The target is the tRNA threonylcarbamoyladenosine biosynthesis protein TsaE from Desulfonauticus.

Target sequence: MKINNLNLNKTQKLAHLLGNIFSLTNKWPIILLEGTLGAGKTTFVRFFVENFPQGELAEVGSPSFNILNLYPTIPEIAHLDLYRLSSLGWDDFLEEIIFDPFKIKLIEWSNFLPKSIQLEDYLKISIQIEKNLRTFSFTAKGSGRKILSQLNV

Starting binder sequence: MRIFEESDDREVTLRLEAEGVSFYLVYNKDTGKYRIEFPGFSRFRGYSRRELFDLFRRLAREFLRRI

Backbone model:
């Protein structure tokens, strides 16, 4: 699935829609975010996070210097950037976070996941810059496919 | 295990450090918003990271109650 020509307002509406769909269930696919620096990944996460209970308490920022930012929403939202793991190695604590059924997870740079970790349920979102607009591309596995079908409605 | 509270003009930070593991609570004074950060680690011997994380969440809750 592909959505073209998103400005900031349309990006906010998309993120809020996704947040609403997530709020209707308690079994969440992992959101995998892809895109170059400046593509809008952190902006999308901020719009997504603000849509949840206690989202007004959450200081959303890029986790590029931190492996994990945890936001005090209900449910809690774990925002990970795995870029630094290429040099630091894997930590079992991150696995516990990624597979915690009581948290919503967003992962940037998921290509740095160890090969031993295979995700069964995900929604992959790729953000491409097209001048001053964005194109969002979606792929999914497991429970992510159900979420993706609801975005088409 | 060491616990630090640091403040500047814009942020208050609660930090827990134990044997190469750090957790941070970062509170933005301008907005009243916060997050918990885990900035990574070196190879660790001793405490379970889960136990340290659970301890830190309790400390963060108490800290937020005070401010």
């Amino acid at each position: 699935m592909k959505i073209n020509n998103l400005n900031l307002n349309k990006t906010q509406k998309l993120a809020h829609l996704l947040g609403n769909i997530f709020s209707l269930t308690n079994k969440w696919p992992i959101i995998l975010l892809e895109g170059t620096l400046g593509a809008g990944k952190t902006t999308f996460v901020r719009f997504f996070v603000e849509n949840f209970p206690q989202g007004e308490l959450a200081e959303v920022g890029s986790p590029s210097f931190n492996i994990l930012n945890l936001y005090p929403t209900i449910p809690e939202i774990a925002h990970l950037d795995l870029y630094r793991l290429s040099s630091l190695g894997w930590d079992d604590f991150l696995e516990e976070i990624i597979f915690d059924p009581f948290k919503i997870k967003l992962i940037e740079w998921s290509n740095f996941l160890p090969k031993s970790i295979q995700l069964e349920d995900y929604l992959k979102i790729s953000i491409q810059i097209e001048k001053n607009l964005r194109t969002f591309s979606f792929t999914a596995k497991g429970s992510g496919r159900k979420i993706l079908s609801q975005l088409n409605v | 295990m060491r616990i630090f509270e640091e403040s500047d003009d814009r942020e208050v930070t609660l930090r827990l450090e134990a044997e190469g593991v750090s957790f941070y609570l970062v509170y933005n004074k301008d907005t009243g918003k916060y997050r918990i950060e885990f900035p990574g680690f070196s190879r660790f011997r001793g405490y379970s990271r889960r136990e340290l994380f659970d301890l830190f969440r309790r400390l963060a809750r108490e800290f937020l109650r005070r401010i």

All structures and binding outcomes described here are computed predictions rather than measurements.

## Variant 1: strands 3 and 4

With N28L and Y34H in the binder, the modelled interaction is essentially unchanged. Leucine leans on target E59, which the asparagine only grazed. Histidine keeps the tyrosine's backbone hydrogen bonds to target L57 and E59 and its contact with P72, as one might expect when much of the pairing runs through the main chain. The starting design remains the incumbent.

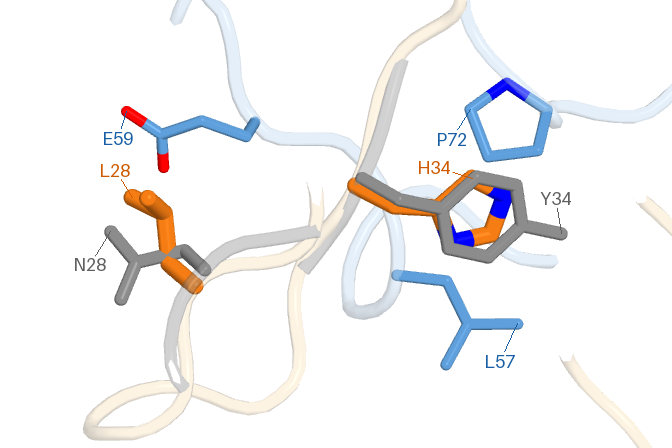
Y34H and N28L near target L57, E59 and P72, with old side chains gray, new ones orange and target residues blue. Dashes in these pictures mark polar contacts in a single prediction; the description keeps to bonds found in a majority of the models.

## Variant 2: strand 4 and the helix

I36Q, F53Q and R57L together weaken the modelled interaction, and the variant cannot be placed reliably. In the incumbent, binder I36 pairs its backbone with target L70, F53 rests against target L70 and F93, and R57 forms a salt bridge with target E76. Putting glutamines beside a hydrophobic patch while removing a charge pair is plausibly costly, but the effects cannot be separated. None is kept.

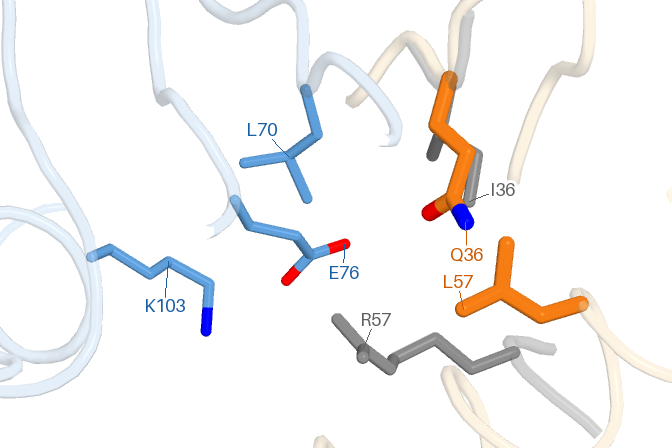
I36Q and R57L with target L70, E76 and K103.

## Variant 3: two arginines

The binder takes R35E and R49Q, and the modelled interaction becomes much weaker, with no trustworthy binding mode. R35, on strand 4, had hydrogen-bonded to the backbone of target E59 and lain along N69 and Y71. Glutamate cannot donate that bond and would bring negative charge toward E59. Glutamine at 49, in the helix, also gives up the salt bridge to target D91. The incumbent stands.

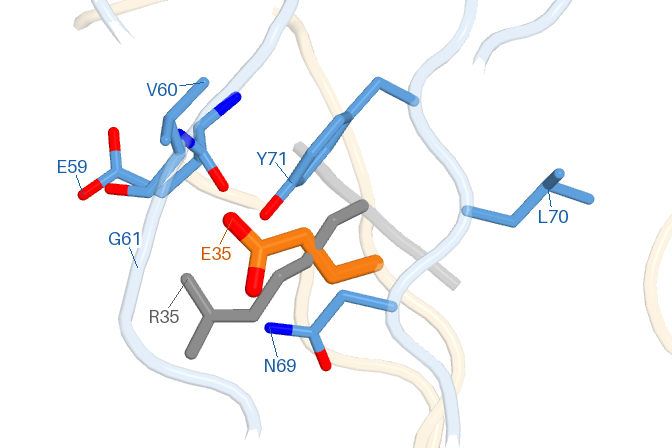
R35E, laid onto the earlier design's pose, near target E59, N69 and Y71.

## Variant 4: the loop after strand 4

F41L leaves the modelled interaction about where it was. The binder's phenylalanine sat against target D91; leucine hardly reaches it, while binder F38 picks up contact with that aspartate. The ring at 41 therefore seems dispensable, but the mutation offers no gain and is not adopted.

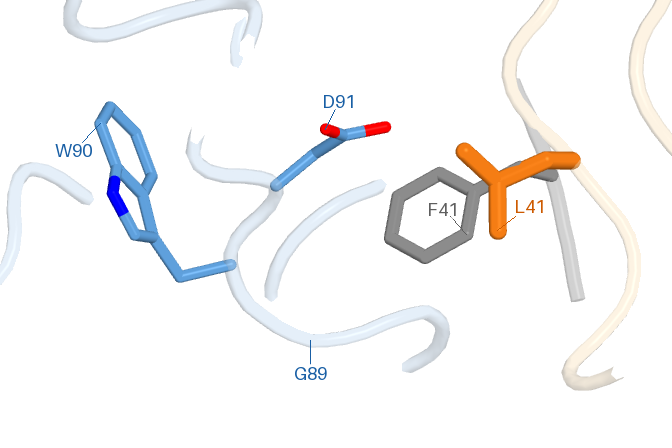
F41L beside target G89, W90 and D91.

## Variant 5: neighbors on strand 4

Combining Y34F with R35E makes the modelled interaction far weaker and leaves the binder's placement uncertain. Both positions belong to the stretch that runs along target L57 and E59. Phenylalanine removes only a hydroxyl, and position 34 has already tolerated histidine, so the charge reversal at 35 is the likelier cause, though it is not isolated. Both are dropped.

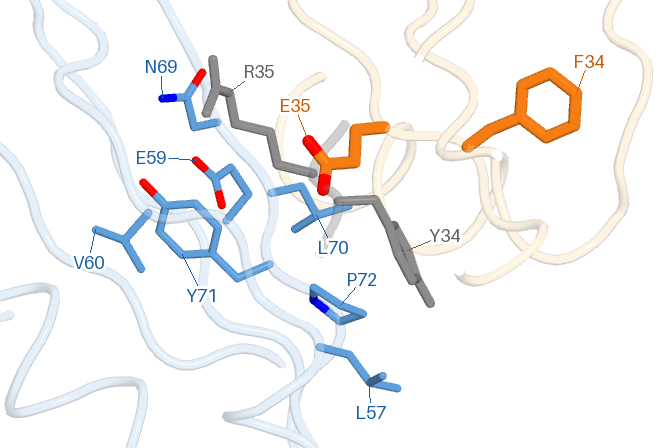
R35E and Y34F, laid onto the earlier design's pose, near target L57, E59, Y71 and P72.

## Variant 6: strand 4 and its loop

R35F, I36V and F41Q bring a large drop in the modelled interaction, again without a dependable pose. Valine shortens the binder side chain beside target L70, and glutamine replaces the ring next to target D91. Phenylalanine at 35 is uncharged but cannot hydrogen-bond to the target E59 backbone either. If this position is responsible, losing the arginine may matter even without charge repulsion. The incumbent is retained.

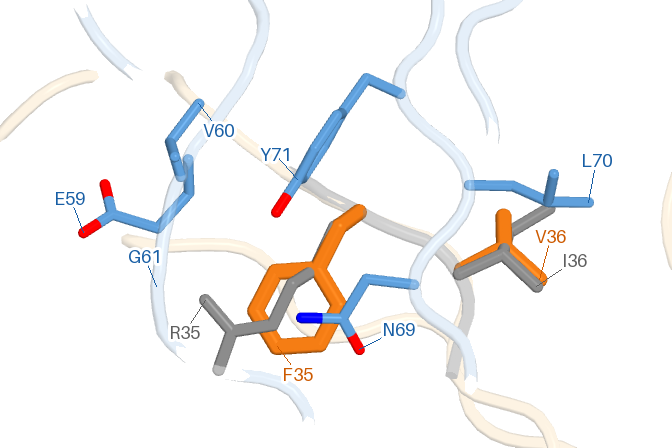
R35F and I36V near target E59, N69, L70 and Y71.

## Variant 7: positions 35, 40 and 49

Under R35E, G40A and R49I, the modelled interaction weakens sharply and no convincing complex emerges. Binder G40 had only brushed target I67, and isoleucine at 49 cannot pair with target D91. Every replacement of R35 has now accompanied a large loss, which points to that arginine, although it has always changed alongside other residues. Nothing is carried forward.

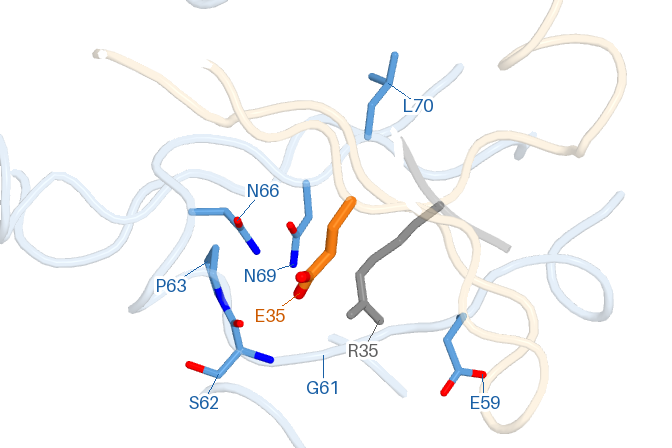
R35E, laid onto the earlier design's pose, near target E59, N66, N69 and L70.

## Variant 8: strand 3 and the helix

V26K and L55I make the modelled interaction stronger. Neither binder position has a persistent contact with the target before or after, and the only interface change is that binder R35 stops resting against target E59. The contacts do not explain the gain; an effect on the binder's own fold is possible. This variant becomes the incumbent.

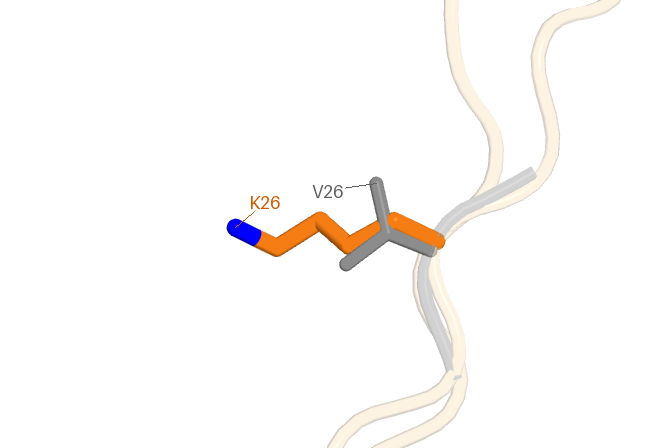
V26K, with no target residue close enough to be drawn.

## Variant 9: two phenylalanines

The modelled interaction gets weaker when the binder carries F23Y and F53Y. Y53 still meets target L70 and F93, but Y23, on strand 3, loses touch with F93. Binder E37 also loses its hydrogen bond to target N66, and F38 its backbone bond to target I67. Added hydroxyls may sit poorly around this hydrophobic patch and disturb the strand pairing. Both phenylalanines stay.

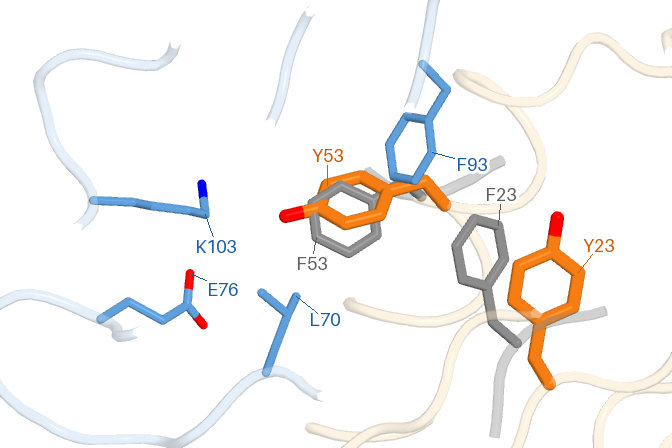
F53Y and F23Y with target L70, E76, F93 and K103.

## Variant 10: position 49

R49S alone makes the modelled interaction much stronger. The salt bridge to target D91 becomes a serine hydrogen bond, and contact with target F93 survives. New contacts appear nearby, from binder F38 to target I67, F41 to W90 and R50 to E96. A short polar side chain probably lets the surfaces settle closer while still satisfying the aspartate. It also suggests that losing this salt bridge was not what undid variants 3 and 7. S49 joins the incumbent.

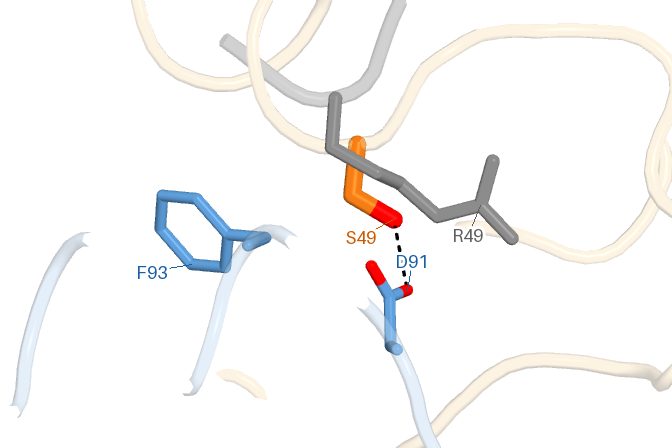
R49S with target D91 and F93.

## Variant 11: the loop and helix

With R43P, R45D and F53L, the modelled interaction is far weaker. Binder R43 had hydrogen-bonded to the backbone of target S87, and R45 had formed a salt bridge with target D91; neither replacement holds a steady contact. Proline may distort the loop, and aspartate would be repelled by D91. Since L53 still touches target L70 and F93, the loop mutations look more suspect. All are discarded.

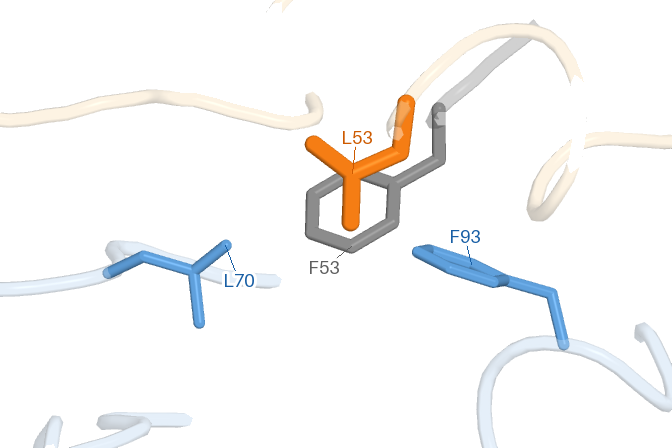
F53L with target L70 and F93.

## Variant 12: the end of strand 4 and the helix

P39Y, G40I and R50A strengthen the modelled interaction. Tyrosine trades the proline's backbone hydrogen bond to target R84 for side-chain contact with target F65 and N66. Isoleucine reaches target I67, L88 and D91, where glycine offered almost nothing. Alanine gives up the salt bridge to target E96 but stays against F93.

Binder R43 and R45 also gain contacts with target L88, while binder E37 loses its hydrogen bond to target N66. Better hydrophobic coverage plausibly outweighs the lost polar bonds, though no single mutation can be credited. All three enter the incumbent.

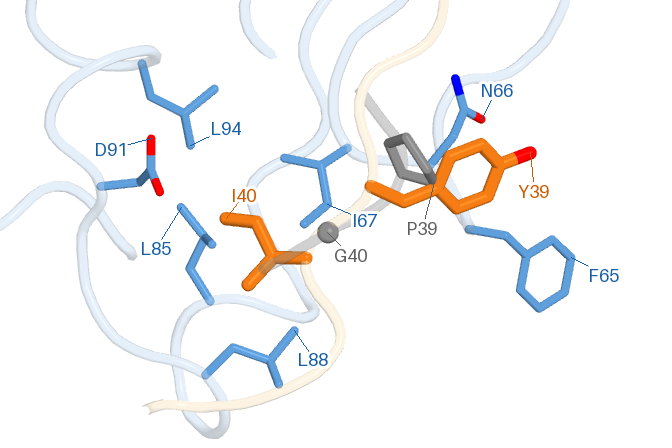
G40I and P39Y among target F65, N66, I67, L88 and D91.

## Variant 13: strands 1 and 2 and the loop

A much weaker modelled interaction follows from D8T, E11H and S42G. Binder positions 8 and 11 make no lasting target contact in either form. S42 only skimmed target L88, but in this variant it and binder R43 both lose that leucine, and binder N28 loses its hydrogen bond to target E59. Glycine may loosen the loop, although the other mutations could contribute. The incumbent holds.

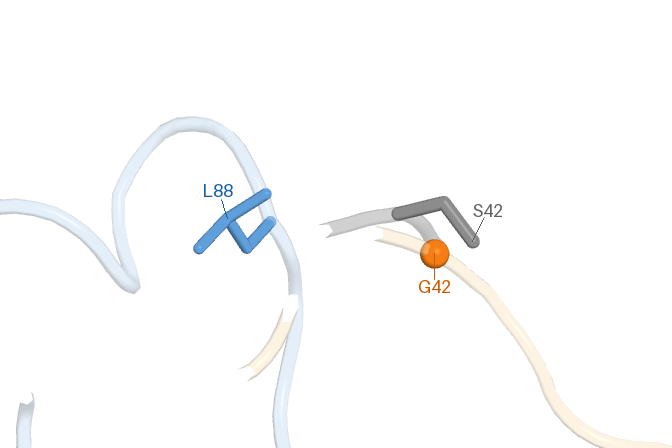
S42G near target L88.

## Variant 14: positions 41, 43 and 49

F41V, R43M and S49A leave the modelled interaction weaker. Valine, like the phenylalanine before it, scarcely contacts target L88. Methionine lies against target L88 and G89 but cannot make the arginine's hydrogen bond to S87. Alanine keeps target F93 and loses the bonds to D91 and D92. Nonpolar contact seems a poor substitute for these hydrogen bonds, and the variant is set aside.

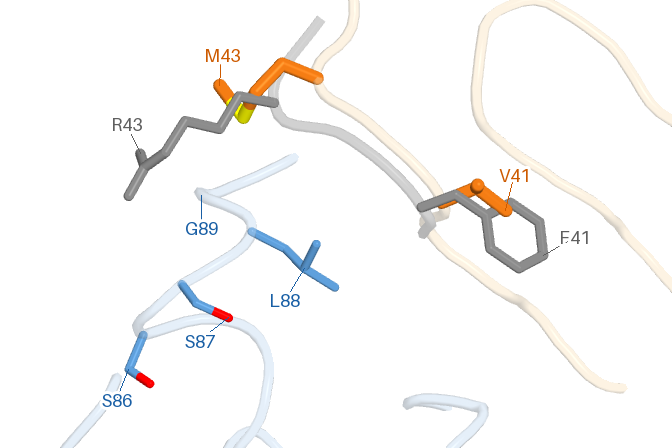
R43M and F41V near target S86, S87, L88 and G89.

## Variant 15: position 44

The single mutation F44R weakens the modelled interaction greatly. Neither side chain contacts the target consistently, yet the flanking binder arginines suffer: R43 loses target S87 and L88, and R45 loses its bond to the L88 backbone. The phenylalanine probably anchors the loop within the binder and so positions its neighbors. F44 is retained.

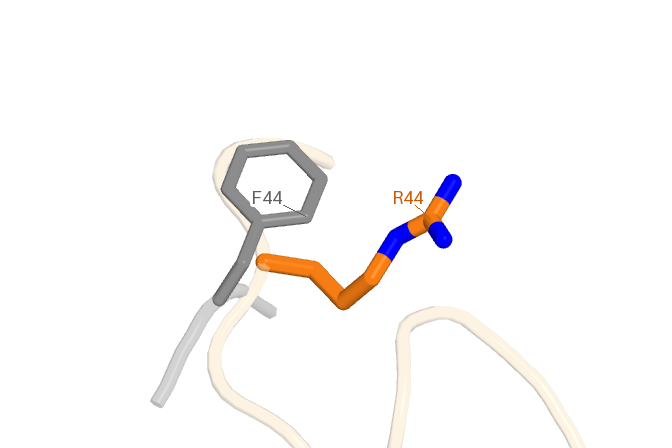
F44R, with no target residue near enough to be drawn.

## Variant 16: positions 11 and 48

E11H with S48N produces no appreciable change in the modelled interaction. Asparagine, just before the binder's helix, loses the serine's hydrogen bond to target D92, which thus appears expendable. H11 again makes no steady target contact, and its tolerance here shifts suspicion in variant 13 toward S42G or D8T. The incumbent is unchanged.

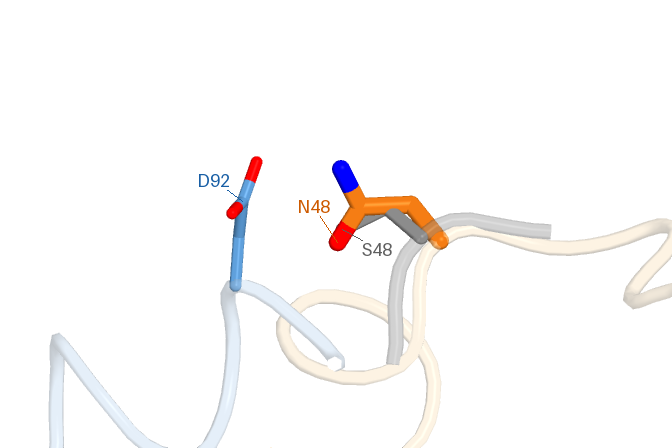
S48N beside target D92.

## What the target wants

The best design is variant 12, carrying V26K, P39Y, G40I, R49S, R50A and L55I. Its modelled interaction is much stronger than that of the start, and its interface is predicted with confidence.

Final binder sequence: MRIFEESDDREVTLRLEAEGVSFYLKYNKDTGKYRIEFYIFSRFRGYSSAELFDIFRRLAREFLRRI

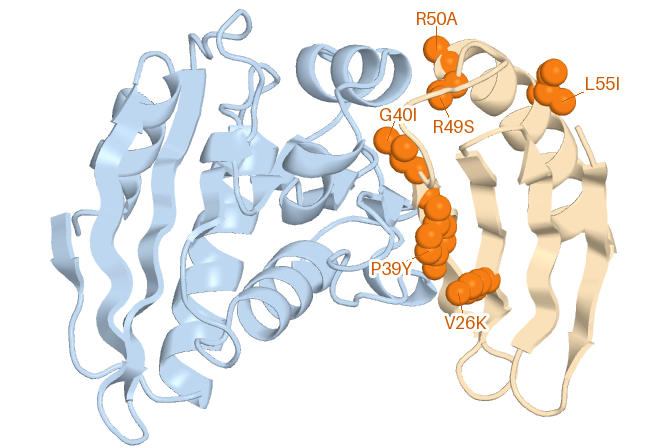
The final complex, with the target pale blue, the binder pale orange and side chains that differ from the start as orange spheres.

The predictions favor a binder strand whose backbone at 34, 36 and 38 pairs with target L57, E59, L70 and L68. Position 34 accepts tyrosine or histidine, while 35 appears to need arginine's reach and hydrogen bonding toward target E59 and N69. Binder F23, F38 and F53 supply nonpolar cover for the patch around target L70 and F93, and bulky side chains at 39 and 40 extend it toward target F65, I67 and L88.

Around target S87 to D92, the models prefer hydrogen-bond donors: a small serine at binder position 49, and arginines at 43 and 45 in a loop apparently supported by F44. Positions 41 and 48 look more forgiving. The predictions argue against acidic residues at 35 or 45, polar groups in the hydrophobic patch, and changes likely to unsettle the loop, even at residues that never touch the target.